# Editing an antibody Fv against a SycN-like chaperone

The target was the YopN chaperone SycN-like protein from Hahella.

Target sequence: MMQDAAVHLTITEFLQQLGFADFIWRGEPLTLAFERSGTLMIEPHEQGLLLVRLQEISEYDCADLIPKALRAVHYDQPLPLRAHTGMKGASQLAFIVALSRQQLSIAGLNEALGVLDYLHQQLNQ

Starting Fv, numbered sequentially along each chain: VH: EVQLVESGGGLIQPGGSLRLSCAASGFTVKNNLVSWVRQAPGKGLEWVSVIAKKGAAIYADSVKGRFTISRDNSKNTLYLQMSSLRAEDTAVYYCARSEKRALAYWGQGTMVTVSS VL: DIQMTQSPFTLSASVGDRVTITCRASQSIGNYLNWYQQKPGKAPKLLIYAASKLASGVPSRFSGSESGTDFTLTISSLQPEDFATYYCQQTFVTPRTFGQGTKVEIK

Co-folded model of the target and the binder:
């Protein structure tokens, strides 16, 4: 169970910065939808958090986009955080960043979100 | 005076789409937490969705992927775009403004009926 | 999800009676509980927030209390305008779930 008070406080502060002023995060899986940026999932896992960005892709674009995504997350890319990619279902491409407990601060969270935004932009070129 | 007025309800077939509006006055939608809450006939209340100040939204699992909350700040109006509608989505839909973790201000609701 | 179980489901009472409605949370929720009143054909109205604090304009005959995971709404002397359905709601975690309601009727 995600019982770490510091982790809970960090995510609660993040929600407050987004404008969810009267919400407190207590370790439940959370899905946030953004108007232009798709969906962000925040999920606890044994050693910290998973941040998953989901974006809808068309069936006709898969042949181009999946290799680009695999290339963009390749371990030799100069990313400040390790990222992963995969498909959720038939039509949602995921980018995933895992944060350890030591990396979990507002600054670490914003860096992870920046990586996810950068990866998203790489697919739109 | 704070007011919320919902509109856009009606009769729709399963699988259809419908957009609800919530016109606000006496406060700005942009600066407040405003939610959709629904009530099936003869049943209790169910929270549906909330949109935050910077435009991020949270949805109930029962509507995730089918409903989209949005707003037009120039019209001070909240929207709920509903798609892939099901019979269990039949309800009165209310918009409500949060204050101190409570839904302190409610509209009068708009009825959505999804009938095969 | 946190389940909110209200009892009784329906309550018959006379004007002047002391009425007590109970709401039980499936886990600890602190004082993050609200009570709403709903009359037929109308939107809900906030009565009590933070388990025990009266909302603006709510008569003092309404009160709320908590003991562990049990929450109580009390109407000290039922008035004709108090015949309605009452809902509790937890705001401890998302989703902010409601109880199923308690209808207060004339006996």
């Amino acid at each position: 169970m995600m019982q770490d008070a510091a982790v809970h406080l960090t995510i609660t502060e993040f929600l407050q910065q987004l404008g969810f002023a009267d919400f407190i995060w207590r370790g439940e899986p959370l899905t946030l939808a953004f108007e232009r940026s798709g969906t962000l999932m925040i999920e606890p896992h044994e050693q910290g958090l998973l941040l998953v960005r989901l974006q809808e892709i068309s069936e006709y674009d898969c042949a181009d986009l999946i290799p680009k995504a695999l290339r963009a997350v390749h371990y030799d890319q100069p990313l400040p955080l390790r990222a992963h990619t995969g498909m959720k279902g038939a039509s949602q491409l995921a980018f995933i960043v895992a944060l350890s407990r030591q990396q979990l601060s507002i600054a670490g969270l914003n860096e992870a979100l920046g990586v996810l935004d950068y990866l998203h932009q790489q697919l739109n070129q | 005076e704070v007011q919320l007025v919902e509109s856009g309800g009606g009769l729709i077939q399963p699988g259809g789409s419908l957009r609800l509006s919530c016109a606000a006055s006496g406060f700005t939608v942009k600066n407040n937490l405003v939610s959709w809450v629904r009530q099936a006939p003869g049943k209790g209340l169910e929270w549906v969705s909330v949109i935050a100040k910077k435009g991020a939204a949270i949805y109930a699992d029962s509507v995730k992927g089918r409903f989209t909350i949005s707003r037009d700040n120039s019209k001070n109006t909240l929207y709920l775009q509903m798609s892939s509608l099901r019979a269990e989505d039949t309800a009165v839909y209310y918009c409500a403004r949060s204050e101190k973790r409570a839904l302190a201000y409610w509209g009068q609701g708009t009825m959505v009926t999804v009938s095969s | 999800d946190i389940q909110m179980t209200q009892s009784p489901f329906t309550l018959s009472a006379s004007v002047g009676d002391r009425v007590t409605i109970t709401c039980r949370a499936s886990q600890s929720i602190g004082n993050y509980l609200n009570w709403y009143q709903q009359k037929p054909g109308k939107a809900p109205k906030l009565l009590i927030y933070a388990a025990s604090k009266l909302a603006s304009g709510v008569p003092s005959r309404f009160s709320g209390s908590e003991s562990g995971t049990d929450f109580t709404l009390t109407i000290s002397s039922l008035q004709p305008e108090d015949f309605a359905t009452y809902y509790c709601q937890q705001t401890f975690v998302t989703p902010r779930t409601f109880g199923q309601g308690t209808k207060v009727e004339i006996k």

All structures and binding changes here were computed rather than measured, and reflect a prediction of each variant's interface.

## Heavy-chain A56V and light-chain F92V

Heavy-chain A56, in CDR-H2, rested against target F20 and F34. Light-chain F92, in CDR-L3, lay against target R26 and hydrogen-bonded to it through its backbone. With valine at both positions, the modelled interaction got stronger, and this candidate became the baseline.

V56 additionally reached target L18 and L32, plausibly filling a hydrophobic patch better than alanine. V92 touched target I24 and R26, while light-chain S28 took over the hydrogen bond. The gain came despite a lost salt bridge between light-chain R96 and target D22.

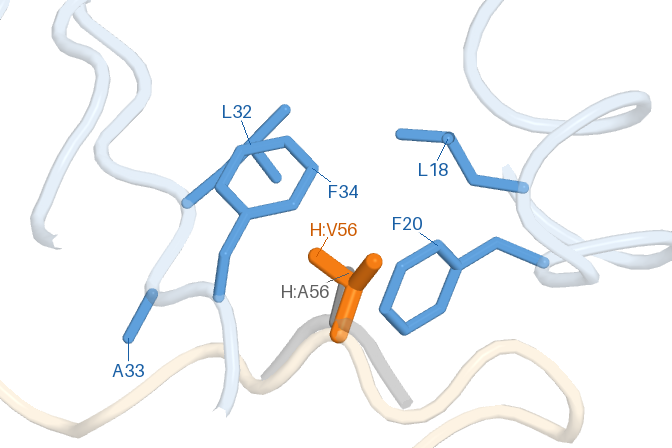
Heavy-chain A56V near target L18, F20, L32 and F34, with the old side chain gray, the new one orange and the target blue. These views use one predicted model apiece and draw its polar contacts as dashes; a bond that most other predictions lack is treated as absent in the text.

## Heavy-chain V56Y and A57T

V56 occupied that hydrophobic patch, and neighboring A57 made a backbone-to-backbone hydrogen bond with target A33. The modelled interaction became far weaker.

The candidate could not be placed reliably on the target. Tyrosine may have been too large for the patch, or branched threonine may have disturbed the backbone pairing.

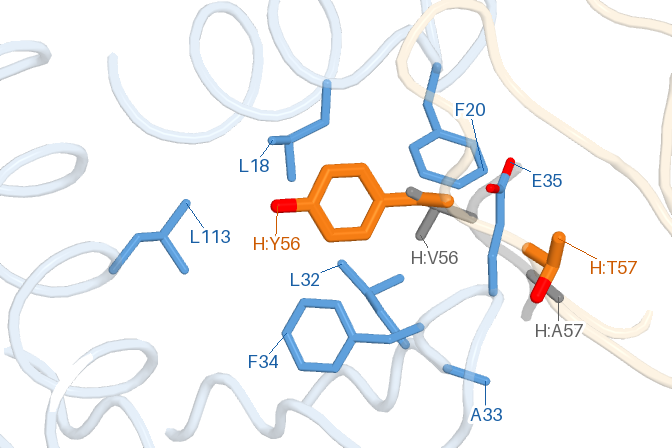
Heavy-chain V56Y and A57T beside target L18, F20, L32, A33 and F34.

## Heavy-chain V56T and R101N

This candidate changed V56 together with R101 of CDR-H3, which lay against target D22 and hydrogen-bonded to its backbone. A much weaker modelled interaction followed.

No dependable binding geometry emerged. Threonine resembles valine in shape but would put a hydroxyl among hydrophobic side chains, a possible cost that could not be separated from R101N.

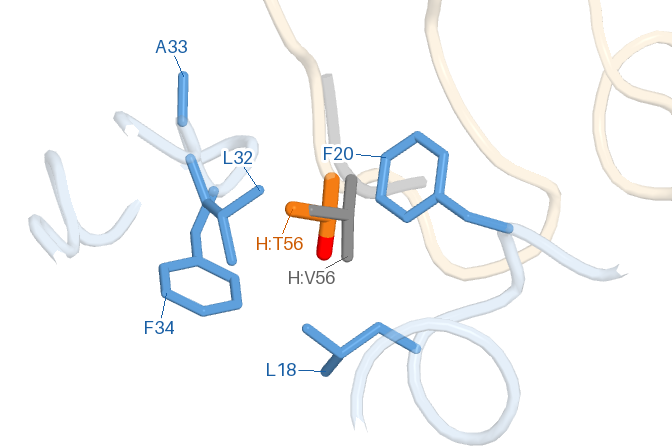
Heavy-chain V56T with target L18, F20, L32 and F34.

## Heavy-chain I51T and R101Y

I51, in CDR-H2, only grazed target E35, while R101 met target D22. The edits greatly weakened the modelled interaction.

T51 brushed target F20. Y101 still lay against D22, but hydrogen-bonded through its own backbone instead of its side chain. Heavy-chain G55 and I58 even gained contacts, so the contacts did not explain the loss.

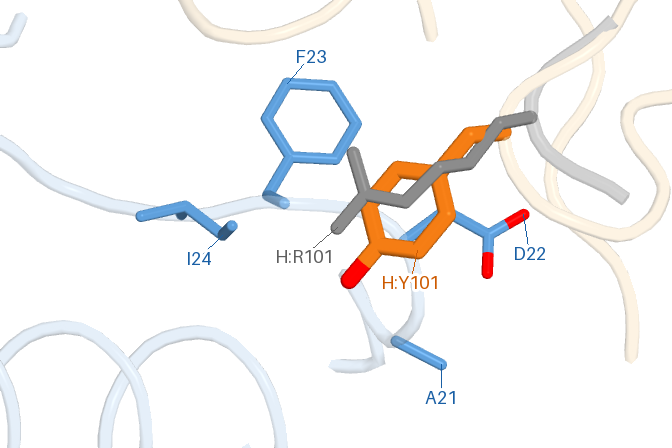
Heavy-chain R101Y near target A21, D22, F23 and I24.

## Heavy-chain A52D and light-chain R96Q

Heavy-chain A52 sat against target G19 and F20. Light-chain R96, in CDR-L3, touched target F23 and hydrogen-bonded to the backbone of D22. The modelled interaction came out far weaker.

The complex was too uncertain to interpret. Burying aspartate beside F20 could have been costly, and the shorter glutamine might not have reached D22.

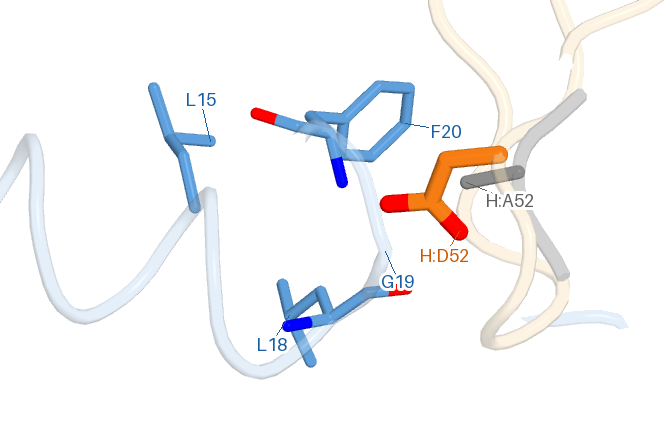
Heavy-chain A52D, overlaid on the baseline pose, near target L18, G19 and F20.

## Heavy-chain A52K and K54R

A52 adjoined target G19 and F20, and K54 leaned on target L18. Here the modelled interaction weakened sharply.

The prediction settled on no trustworthy arrangement. K54R preserved charge, making a long, charged lysine in alanine's small space the likelier, though unproven, cause.

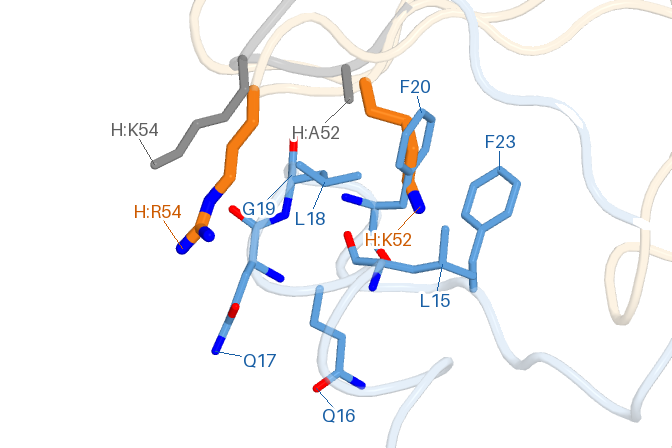
Heavy-chain A52K and K54R, overlaid on the baseline pose, near target Q17, L18, G19 and F20.

## Heavy-chain L33S and V50N

L33, in CDR-H1, contacted target F20, and V50, in CDR-H2, contacted target F20 and F23. The pair left the modelled interaction much weaker.

The candidate's position on the target was unresolved. Both edits replaced hydrocarbon with polar groups, probably a poor match for the aromatic rings.

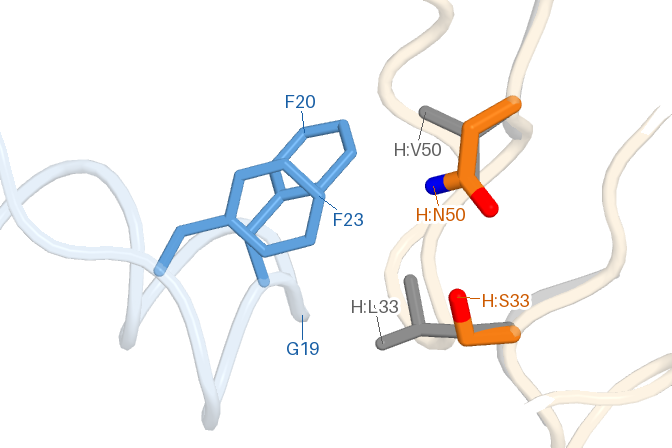
Heavy-chain L33S and V50N, overlaid on the baseline pose, beside target F20 and F23.

## Heavy-chain A52S and K53T

A52 touched target G19 and F20, while K53 rested on G19. The modelled interaction grew stronger, and both edits entered the baseline.

S52 kept alanine's contacts and added a hydrogen bond to the backbone of target L18. T53 bonded to the G19 backbone through both its own backbone and its side chain. Small hydroxyl-bearing residues apparently satisfied this loop's exposed peptide groups without crowding it.

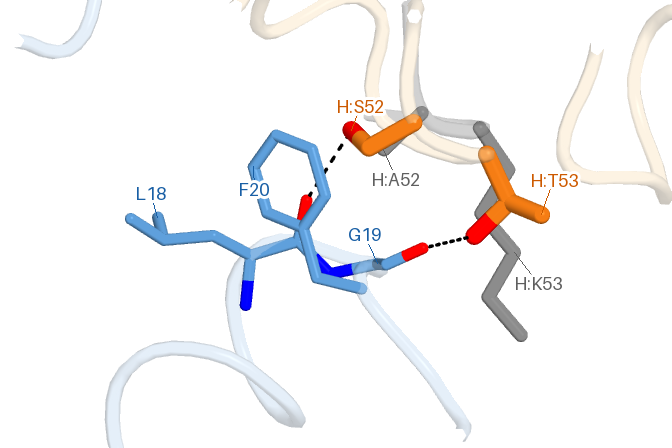
Heavy-chain A52S and K53T against target L18, G19 and F20.

## Light-chain S28Q and V93A

S28, in CDR-L1, bonded through its backbone to target R26, and V93, in CDR-L3, touched target R26 and E28. The modelled interaction was essentially unchanged, so the baseline stood.

Q28 kept the backbone bond, while A93 only skimmed target E28. Neither original side chain seemed essential in this setting.

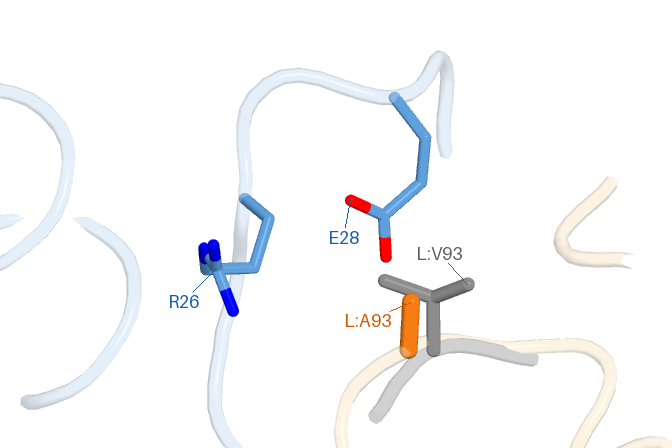
Light-chain V93A near target R26 and E28.

## Heavy-chain V50E and T53R

V50 lay against target F23, and T53 was hydrogen-bonded to target G19. This combination gave a far weaker modelled interaction.

E50 now met target F20, and R53 scarcely reached G19. Heavy-chain L33, Y59 and R101 also lost contacts, although others formed elsewhere. A charge beside an aromatic ring and the loss of threonine's bonds were both plausible causes.

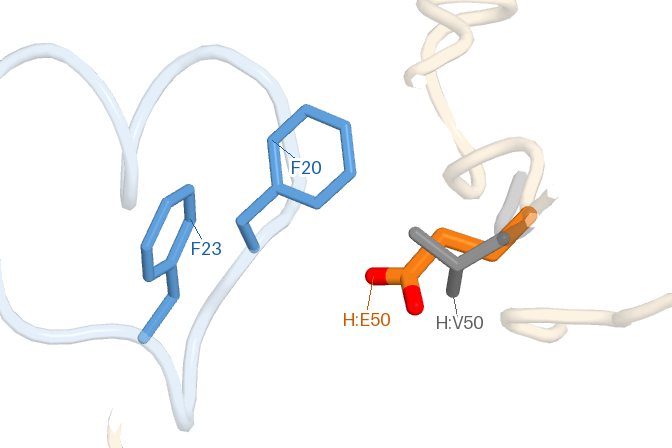
Heavy-chain V50E with target F20 and F23.

## Heavy-chain V50P and Y59H

V50 contacted target F23, while Y59, in CDR-H2, covered target A33. The modelled interaction got weaker.

P50 touched both F20 and F23, H59 paired its backbone with target T31, and heavy-chain R71 gained a salt bridge to target E35. However, T53 lost its bonds to target G19, suggesting that CDR-H2 had shifted unfavorably.

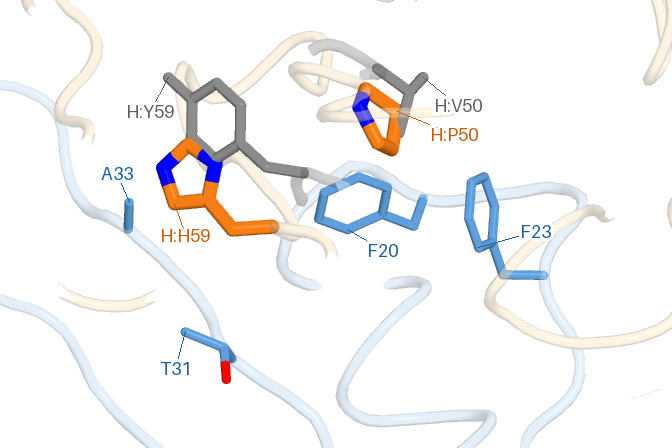
Heavy-chain V50P and Y59H near target F20, F23, T31 and A33.

## Heavy-chain R101G and light-chain V92G

Heavy-chain R101 touched target D22 and bonded to its backbone, and light-chain V92 rested on target R26. Removing both side chains strengthened the modelled interaction, making this candidate the baseline.

G101 bonded to D22 through its own backbone, while G92 only brushed target I24 and R26. Light-chain T94 left target F23 and gained contact and a backbone hydrogen bond with target E28. Light-chain S28 now held R26 by its side chain. The glycines may have let the loops settle differently, though neither was tested alone.

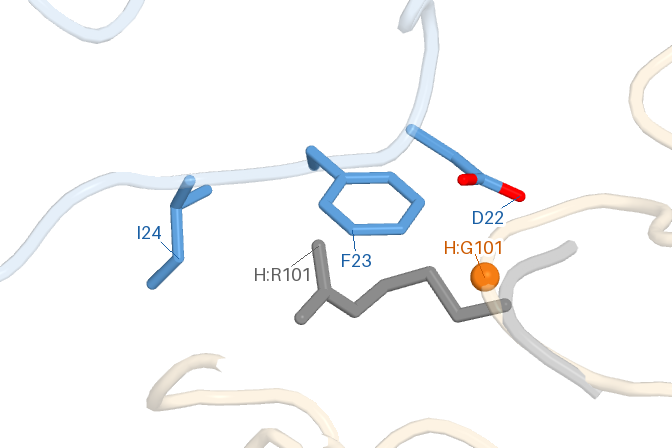
Heavy-chain R101G beside target D22, F23 and I24.

## Heavy-chain K54F and A57Y

K54 touched target L18, and A57 paired its backbone with target A33. With aromatic residues at both sites, the modelled interaction turned far weaker.

F54 spread across target Q17, L18 and G19. Y57 kept the backbone pairing, lay against A33 and E35, and hydrogen-bonded to E35. These added contacts left the decline unexplained.

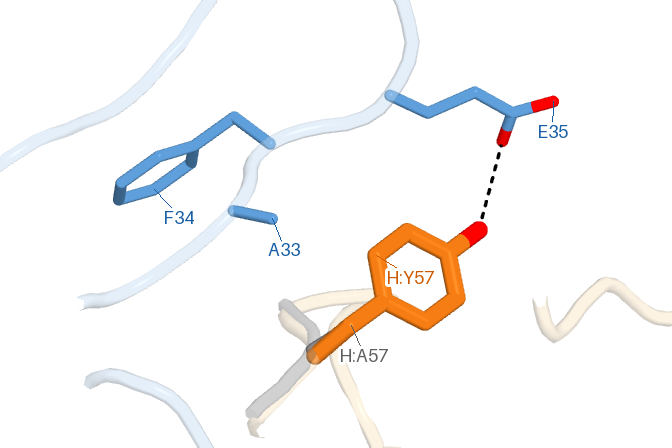
Heavy-chain A57Y near target A33, F34 and E35.

## Heavy-chain A57G and light-chain G92F

Heavy-chain A57 bonded to the target A33 backbone, while light-chain G92 lightly touched target I24 and R26. The result was a weaker modelled interaction.

G57 retained its bond, and F92 regained its original contacts with R26. However, light-chain S28 lost its bond to R26 and T94 lost side-chain contact with target E28. Phenylalanine may have undone the light-chain arrangement, or glycine may have loosened CDR-H2.

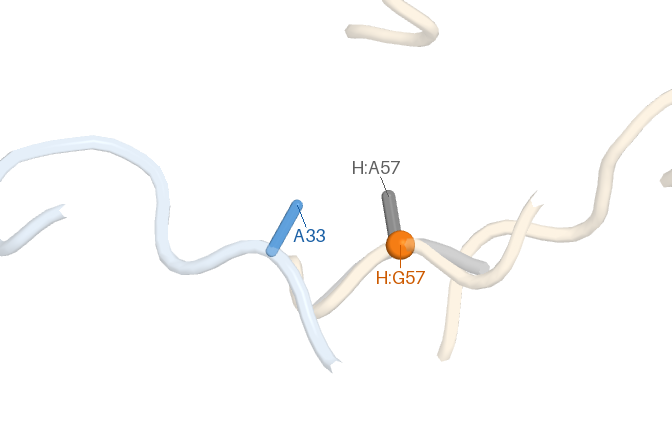
Heavy-chain A57G opposite target A33.

## The final design and the target's preferences

The best design carried heavy-chain A52S, K53T, A56V and R101G with light-chain F92G. Its modelled interaction was far stronger than at the start, and its interface was confidently predicted.

Final sequence: VH: EVQLVESGGGLIQPGGSLRLSCAASGFTVKNNLVSWVRQAPGKGLEWVSVISTKGVAIYADSVKGRFTISRDNSKNTLYLQMSSLRAEDTAVYYCARSEKGALAYWGQGTMVTVSS VL: DIQMTQSPFTLSASVGDRVTITCRASQSIGNYLNWYQQKPGKAPKLLIYAASKLASGVPSRFSGSESGTDFTLTISSLQPEDFATYYCQQTGVTPRTFGQGTKVEIK

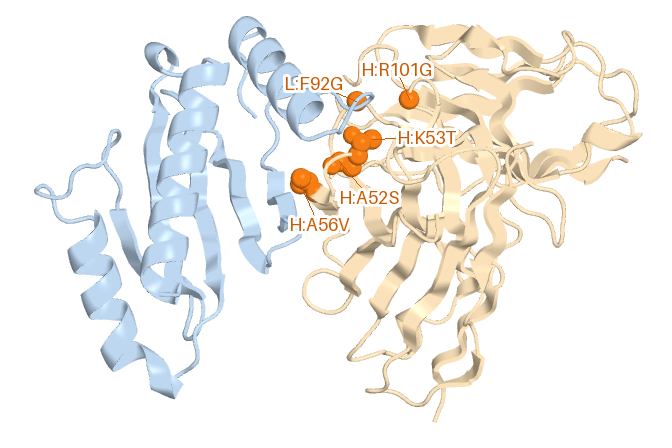
The final complex, with the target pale blue, the binder pale orange and side chains that differ from the start as orange spheres.

The predictions favored hydrophobic residues at heavy-chain 33, 50, 56 and 58, around target F20, F23, L32 and F34, with valine at 50 and 56. They favored serine and threonine at heavy-chain 52 and 53 for the L18–G19 backbone, and alanine at 57, paired with target A33. Glycines at heavy-chain 101 and light-chain 92 were favored together, with light-chain R96 engaging target D22 and F23, and S28 and T94 meeting target R26 and E28.

Because edits came in pairs, individual effects remained inferences. The predictions argued against charge at heavy-chain 50 or 52, polar replacements facing the hydrophobic patch, and aromatic bulk at heavy-chain 54, 56 or 57, even where it added contacts.